The target, a lipocalin-like domain-containing protein from Flavobacteriaceae: MGNLIYKLFLIVILSLTFTSCNNDDDKNDLESLNGDYSGTFTVVYLNGDTFSNAVTLSFNEGKNYKSSGNGNNNDFYPAGGSGPYEMRNSKITFSDNNIWLAHFDWNLILSGEYGYSINGNELNIFANRTEFGLYKYELLK

The starting design, a 63-residue minibinder: EEYVEVNDEDVLGERVEVPDFPPDKVTDVELLRDANGNPEYLLTLESGLEVRARPGVLLKKVQ

Here is the predicted structure of the unmutated complex.
Amino acid sequence: MGNLIYKLFLIVILSLTFTSCNNDDDKNDLESLNGDYSGTFTVVYLNGDTFSNAVTLSFNEGKNYKSSGNGNNNDFYPAGGSGPYEMRNSKITFSDNNIWLAHFDWNLILSGEYGYSINGNELNIFANRTEFGLYKYELLK
Amino acid sequence: EEYVEVNDEDVLGERVEVPDFPPDKVTDVELLRDANGNPEYLLTLESGLEVRARPGVLLKKVQ
């Protein structure tokens, strides 16, 4: 009785040594990102107020992104953003290459590091900006 | 057409295109940090307009 359990335990231990996580998760996510998305940009401010507006976002072959926005003229609407992006450590980092008016909430630009989740054709991108609130993109392909 | 890089040396004094506004001259350049600690430049323009861009962004020059 004890010998069989011991042998089964050893087999389980050896199996664990061969279950290496490959790094395909970022590559698969990079490939599944490509395309054109539309949905809702939402800000939840620290006081609990929420604002939501329509947004588009496209990814081009792991090189560049482009997001729609109202440009520099509205403090409560997505401002947009475009440039290269990369995925690392379960984050997307957007590098915006544009010039912007300085007087609005800079977190309305899709730039910098965001968390994300992909579930089929759903893409969620989010950041908690400690001094400002929660910034979310809820998108469908 | 000719471009200038946003940094603390090259863009100061240049007249550049500004989206949705007339071309304008950069009169001050300040290095700041965004909410994530990443560097950004704040540019003050001759008109009094303030704009920002990441280091290395290329702006189109005008005469």

The site centres on a target loop carrying Ile99, Trp100, Leu101 and Ala102, with helical Trp106 nearby. The binder's fifth strand pairs with this loop through backbone hydrogen bonds, from Glu50 to Ala102 and from Arg52 to Trp100, while a binder loop reaches the target's Arg129 and Phe132. Here, residues numbered up to 63 are the binder's, and higher numbers are the target's.

Every structure and binding effect below is computed rather than measured. Each step modifies the running best, initially the starting design, and only improvements are carried forward.

Problem 1. Leu49 and Ala53, on the fifth strand, rest against the target's Leu101 and Ile99 respectively. Is L49Q with A53V predicted to be affinity-enhancing, affinity-reducing or neutral?

Solution. Affinity-reducing, by prediction. The binder can no longer be placed reliably, so its new contacts are unknown and neither mutation can be singled out.

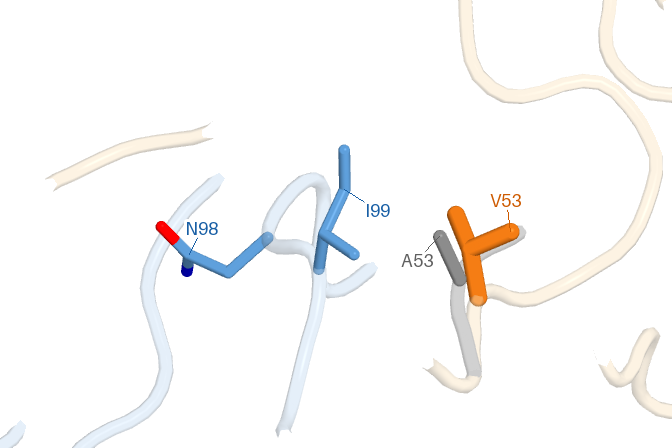
A53V beside Asn98 and Ile99, with the old side chain gray, the new one orange and target residues blue. In every panel, a dashed line is a polar contact in that particular model; only those that persist from model to model count as bonds in the text.

Problem 2. Arg54, in a loop, hydrogen-bonds to the target's Ser111. Would R54P strengthen the binder's modelled grip?

Solution. No, the modelled grip weakens, and the binding pose becomes uncertain. Proline cannot donate a hydrogen bond and restricts the backbone, either of which could matter.

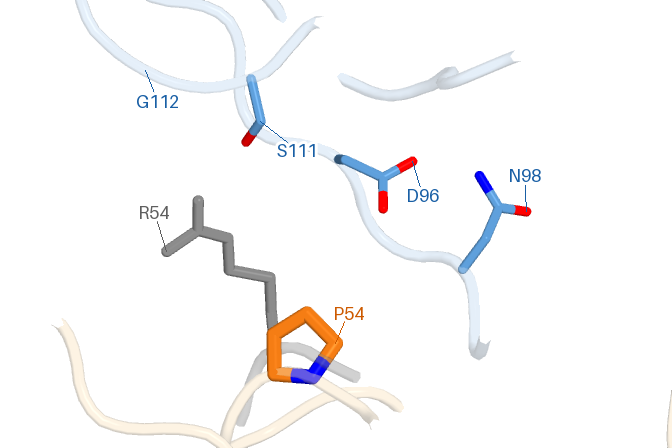
R54P with target residues Asp96, Asn98, Ser111 and Gly112.

Problem 3. Asp20 has no lasting target contact, while Arg52 pairs with Trp100's backbone and lies against Trp100 and Trp106. Judge D20K with R52Y: does predicted binding drop?

Solution. Yes, it is predicted to drop, and no dependable pose emerges. A rigid ring may fit poorly beside the tryptophans, but the charge reversal at position 20 could also contribute.

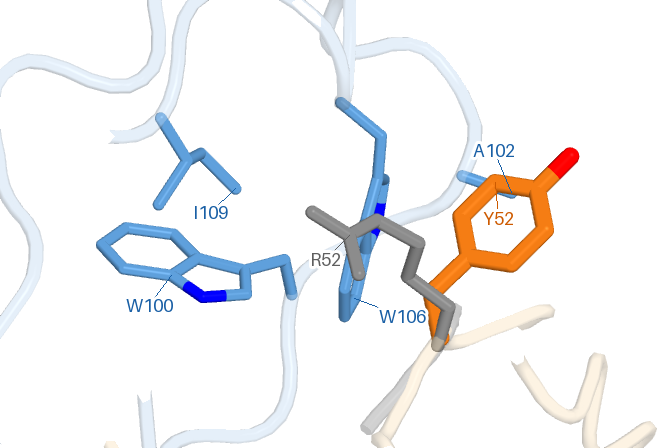
R52Y with target residues Trp100, Ala102, Trp106 and Ile109.

Problem 4. Leu42, on the fourth strand, only grazes the target's Ala102. Classify the expected effect of L42S on affinity.

Solution. It is expected to be neutral. Serine makes no persistent contact, and leucine probably contributes little there to begin with.

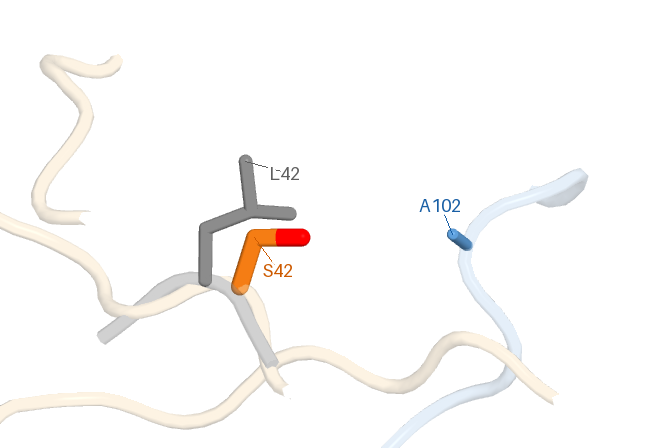
L42S beside the target's Ala102.

Problem 5. Glu40, on the fourth strand, leans on the target's Trp106. Would E40R strengthen the predicted grip?

Solution. Yes, predicted binding strengthens, and E40R enters the running best. Arg40 still meets Trp106, and the binder's Arg54 gains hydrogen bonds to Asn97 and the backbone of Asp96. A positive side chain plausibly suits an aromatic ring and a nearby aspartate better than a negative one does.

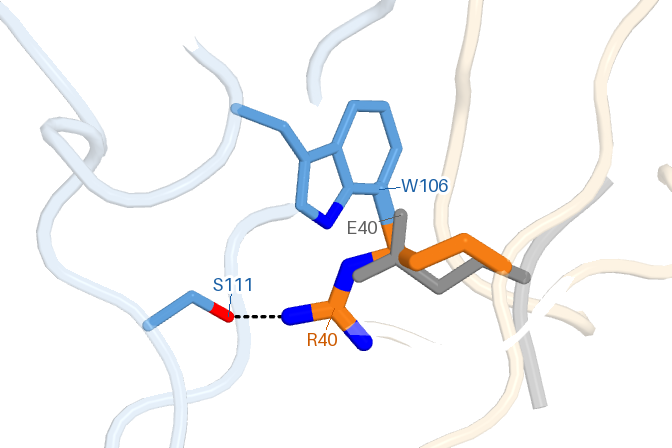
E40R with target residues Trp106 and Ser111.

Problem 6. Asp34, on the third strand, brushes the target's Trp106 and Asn107. Judge D34E: does computed binding drop?

Solution. No, computed binding holds steady, so Asp34 stays. Glutamate skims the same residues with the same charge, and its extra length apparently adds nothing.

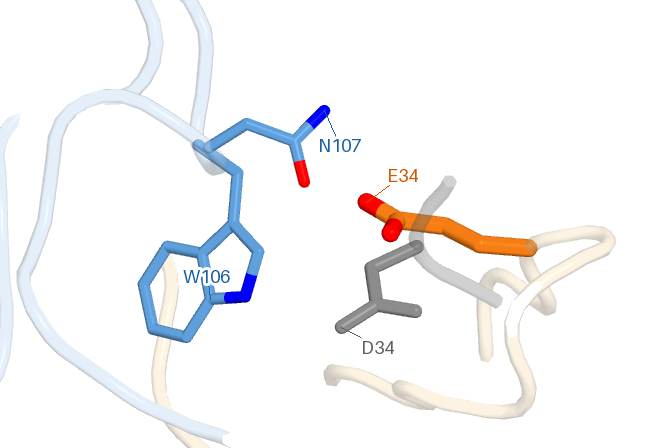
D34E with target residues Trp106 and Asn107.

Problem 7. D34L makes that same position, at the edge of Trp106 and Asn107, hydrophobic. Is it predicted to enhance affinity, reduce it or be neutral?

Solution. It is predicted to reduce affinity, even though leucine settles against Trp106. Since glutamate is tolerated, this position may value an acidic or polar group above added packing.

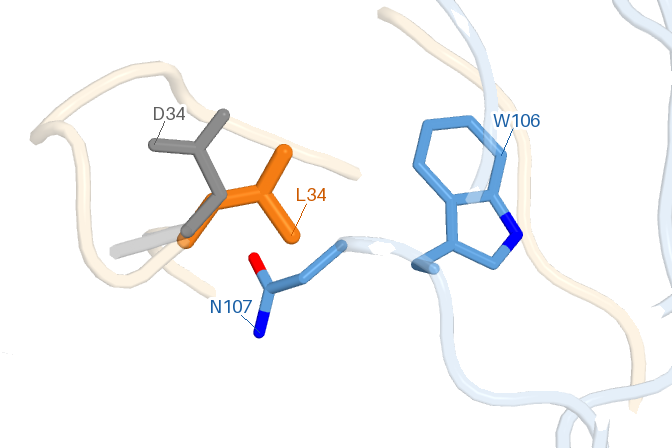
D34L with target residues Trp106 and Asn107.

Problem 8. Val57, on the sixth strand, sits against the target's Asn97. Would V57S tighten the modelled grip?

Solution. No, the modelled grip weakens greatly. Serine hydrogen-bonds to Asp96's backbone in place of the Asn97 packing, and the binder's Asn36 picks up Glu131. A polar group must shed water to make such a bond, which may be poor repayment for valine's bulk and its preference for strands.

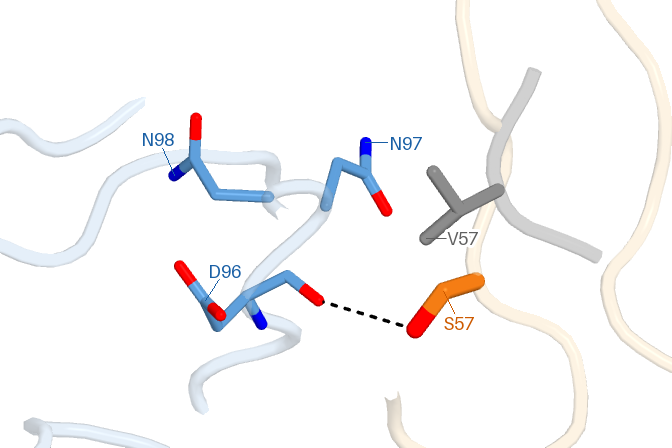
V57S with target residues Asp96, Asn97 and Asn98.

Problem 9. Val51, on the fifth strand, nestles among the target's Ile99, Trp100 and Leu101. Judge V51S: does predicted binding drop?

Solution. Yes, predicted binding drops. Serine keeps only the Ile99 contact, and a small polar group is probably a poor match for this hydrophobic stretch.

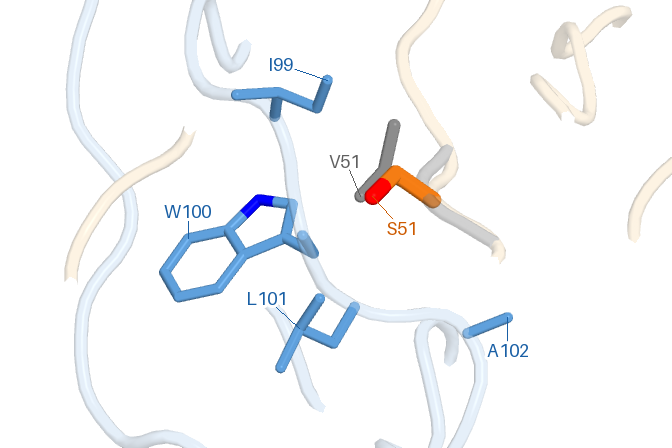
V51S with target residues Ile99, Trp100, Leu101 and Ala102.

Problem 10. Arg40 lies against the target's Trp106, and Glu50 pairs with Ala102's backbone. Classify the computed effect of R40Y with E50K on affinity.

Solution. The pair is computed to be affinity-reducing. Lys50 keeps the backbone bond, but Tyr40 scarcely reaches Trp106. The binder's Arg52 gains a bond to Ala102's backbone, while Arg54 meets Trp106 and gives up its bonds to Asp96 and Asn97. That loss may be the cost, though either mutation could cause it.

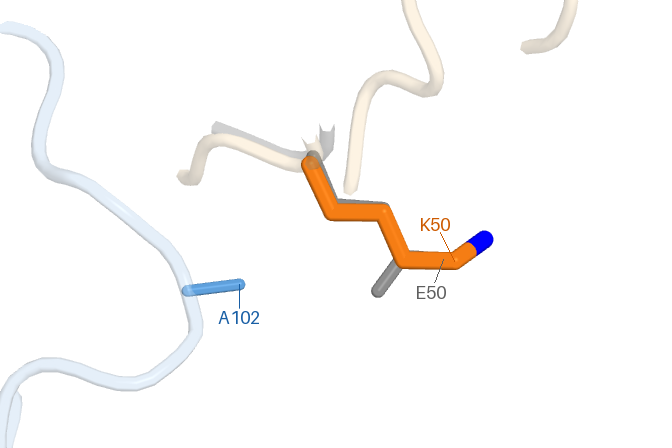
E50K beside the target's Ala102.

Problem 11. Asn36, in a loop, now rests on the target's Arg129, and Leu49 on Leu101. Would N36A with L49H strengthen the predicted grip?

Solution. Yes, predicted binding strengthens, and both mutations join the running best. Ala36 stays against Arg129, while His49 has no stable target contact. The binder's Ala35 gains packing with Asn107 and Arg129, and Pro19 with Leu101. A smaller residue at position 36 may let its loop sit closer, but the credit cannot be divided.

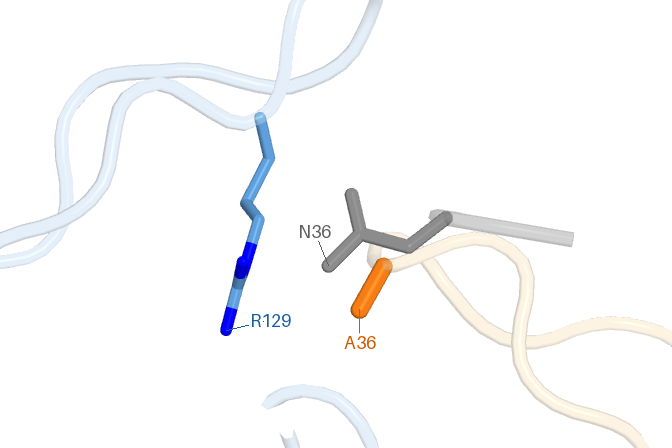
N36A beside the target's Arg129.

Problem 12. Arg52 pairs with Trp100's backbone and now touches Ala102 and Trp106. Judge R52Q: does modelled binding drop?

Solution. No, modelled binding climbs sharply, and R52Q joins the running best. Glutamine keeps those contacts, packs against Trp100 and hydrogen-bonds to the backbones of Leu101 and Phe104. The binder's Asp34 gains a hydrogen bond to Trp106, and Arg54 packs there too. Glutamine's amide both donates and accepts hydrogen bonds, which likely suits this loop's backbone better than the longer arginine does.

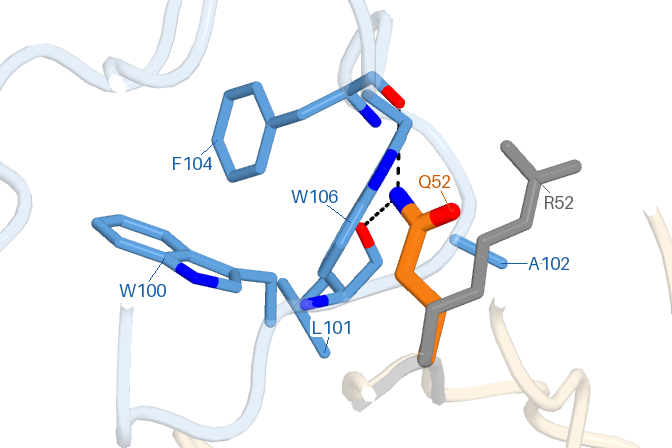
R52Q with target residues Trp100, Leu101, Ala102, Phe104 and Trp106.

Problem 13. Val18 and Asn38 make only glancing contact with the target's Ile99 and Gly112 respectively. Is V18I with N38D expected to be affinity-enhancing, affinity-reducing or neutral?

Solution. Neutral, by prediction, so neither is kept. Ile18 has no regular contact, and Asp38 remains marginal. The binder's Arg40 gains a salt bridge to Asp96 and Leu32 meets Trp106, but Asp34 lets go of Trp106 and Gln52 loses its bond to Leu101. These changes may cancel.

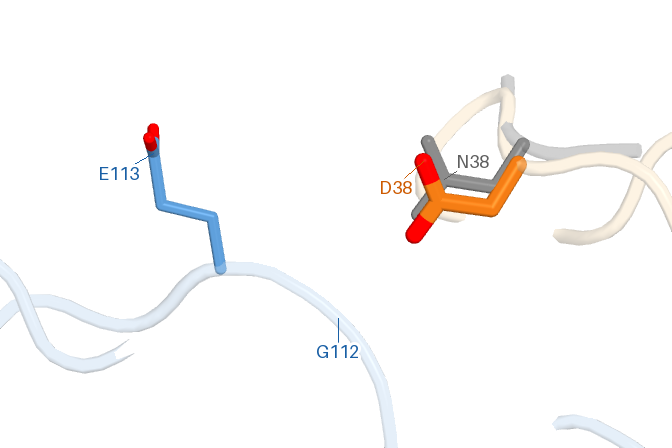
N38D with target residues Gly112 and Glu113.

Problem 14. Ala35 bonds through its backbone to the target's Asn107 and fits against Asn107, Arg129 and Phe132; Val51 contacts Ile99, Trp100 and Leu101. Would A35M with V51I strengthen the computed grip?

Solution. No, the computed grip weakens. Met35 reaches Tyr135 but loses Arg129 and the hydrogen bond. Ile51 keeps valine's partners, while the binder's Pro19 and Asp20 lose Leu101. Extra bulk at either position may disturb a close fit.

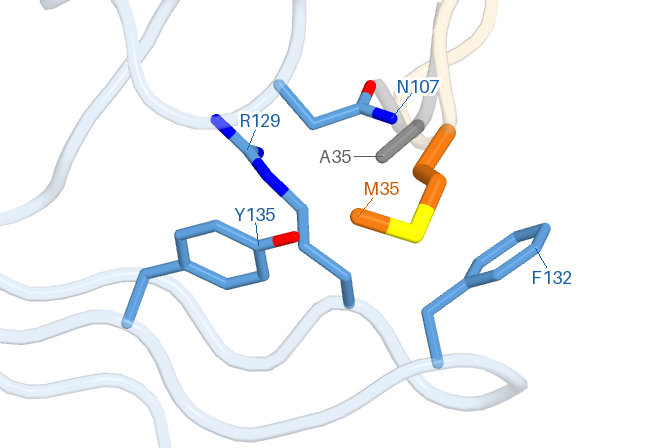
A35M with target residues Asn107, Arg129, Phe132 and Tyr135.

Problem 15. Arg40 still meets the target's Trp106, and Glu50 still pairs with Ala102. Judge R40Y with E50N: does predicted binding drop?

Solution. Yes, predicted binding drops steeply. Both new residues keep those contacts, but the binder's Asp34 loses its bond to Trp106, and Arg54 loses its Ser95 packing and Asp96 bond. The damage may therefore be indirect, and neither mutation is isolated.

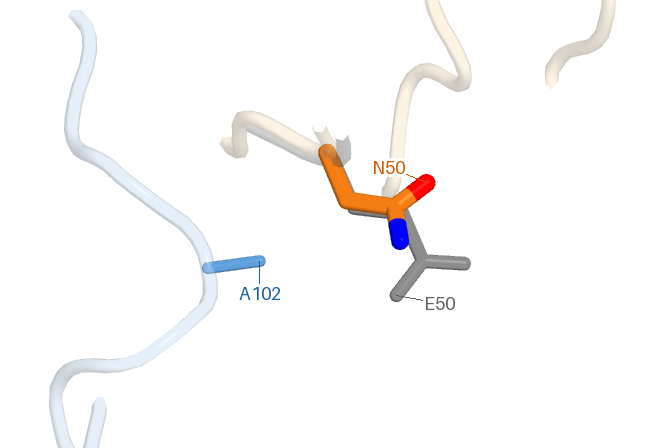
E50N beside the target's Ala102.

Problem 16. Val51 touches the target's Ile99, Trp100 and Leu101, and Leu59, on the sixth strand, touches Ile99. Classify the modelled effect of V51Y with L59Y on affinity.

Solution. The pair is modelled as affinity-reducing. The tyrosines keep the same partners, the binder's Val57 gains Ile99, and Pro19 loses Leu101. Crowding is possible, but the contacts offer no clear explanation.

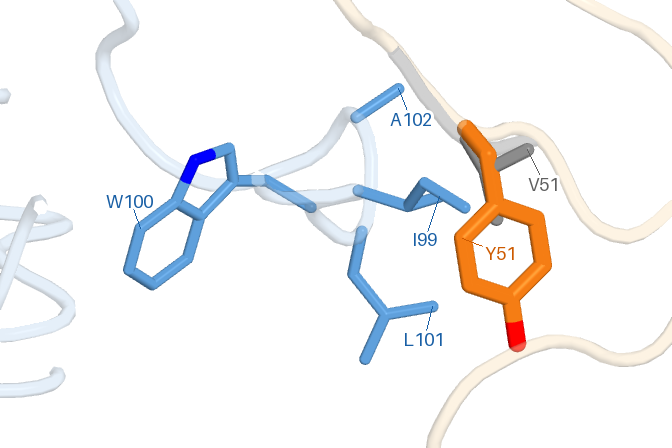
V51Y with target residues Ile99, Trp100, Leu101 and Ala102.

Problem 17. Leu59 lies against the target's Ile99. Would L59M strengthen the predicted grip?

Solution. No, predicted binding stays roughly where it was, and Leu59 remains. Methionine also meets Ile99, suggesting that a similarly sized hydrophobic side chain serves equally well.

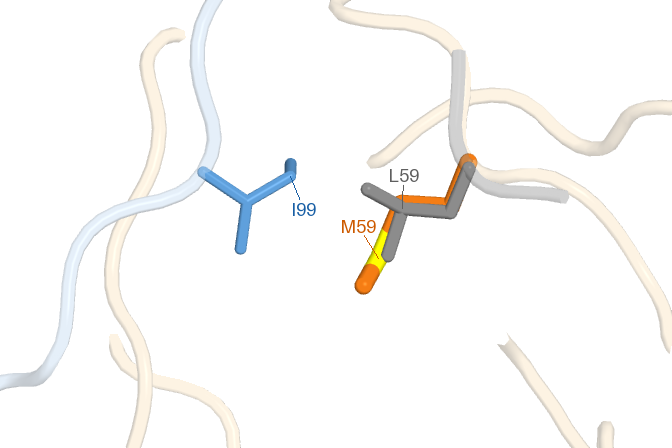
L59M beside the target's Ile99.

Problem 18. Ala35 sits against the target's Asn107, Arg129 and Phe132, its backbone bonded to Asn107, and Arg40 against Trp106. Judge A35S with R40Y: does computed binding drop?

Solution. Yes, computed binding falls a long way. Those contacts survive, and serine adds a hydrogen bond to Asn107. Yet Asp34 and Arg54 suffer the same losses as in step 15. The shared R40Y is the likely cause, although it is not tested alone.

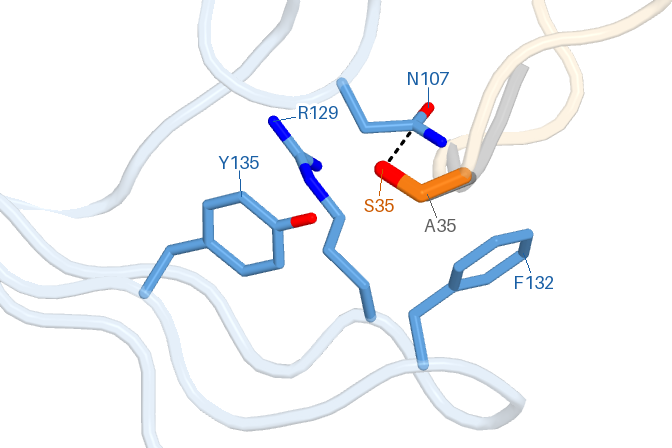
A35S with target residues Asn107, Arg129, Phe132 and Tyr135.

Problem 19. Val51 contacts the target's Ile99, Trp100 and Leu101, while Arg54 touches Ser95 and Trp106 and bonds to Asn97 and Asp96's backbone. Classify the predicted effect of V51I with R54P on affinity.

Solution. The prediction is affinity-reducing. Ile51 retains only Ile99, and Pro54 merely rests on Asn97. The binder's Asp34 loses Trp106 and Pro19 loses Leu101, though Leu32 and Val57 gain packing and Arg40 forms a salt bridge to Asp96. Proline's showing in step 2 makes it a suspect, but Ile51 may contribute.

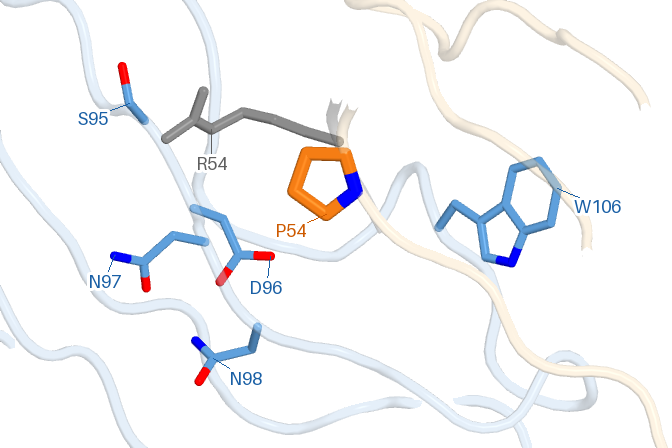
R54P with target residues Ser95, Asp96, Asn97, Asn98 and Trp106.

The overall best design carries N36A, E40R, L49H and R52Q. It is predicted to bind far better than the start, with a confidently modelled interface.

Its sequence: EEYVEVNDEDVLGERVEVPDFPPDKVTDVELLRDAAGNPRYLLTLESGHEVQARPGVLLKKVQ

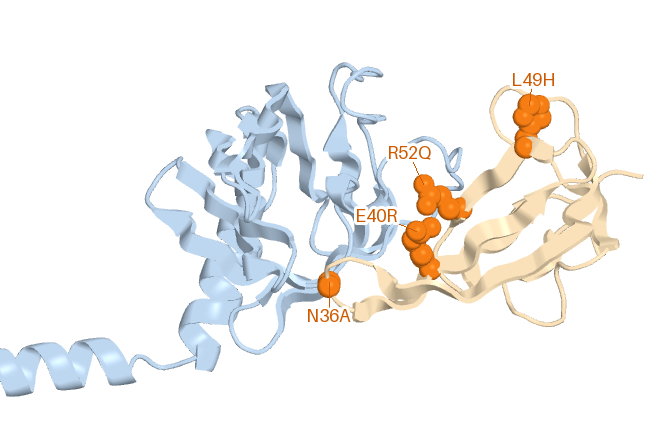
The whole final complex, with the target pale blue, the binder pale orange and side chains that differ from the start as orange spheres.

What, then, does this target want? The predictions favor a strand that pairs with the target's Trp100 and Ala102 through binder positions 52 and 50. Glutamine at 52 gives the clearest gain, apparently by bonding to more of that loop's backbone. Beside it they favor moderately sized hydrophobic residues: Val51 against Ile99, Trp100 and Leu101, Val57 against Asn97, and leucine or methionine at 59 against Ile99, with Pro19 and Phe21 adding cover.

Around the target's Trp106, they favor arginine at 40, an acidic residue at 34, and an Arg54 able to reach Asp96 and Asn97. Toward Asn107, Arg129 and Phe132 they lean to alanines at 35 and 36, though that evidence comes from paired mutations, as does the case for His49. The changes tried at peripheral positions 18, 38 and 42 matter little.

The predictions disfavor serine at 51 or 57, proline at 54 and leucine at 34. Less certainly, they disfavor tyrosine at 40 or 52 and added bulk at 35 or 51. An extra contact or hydrogen bond is no assurance of better predicted binding, so weigh it against what the rest of the interface gives up.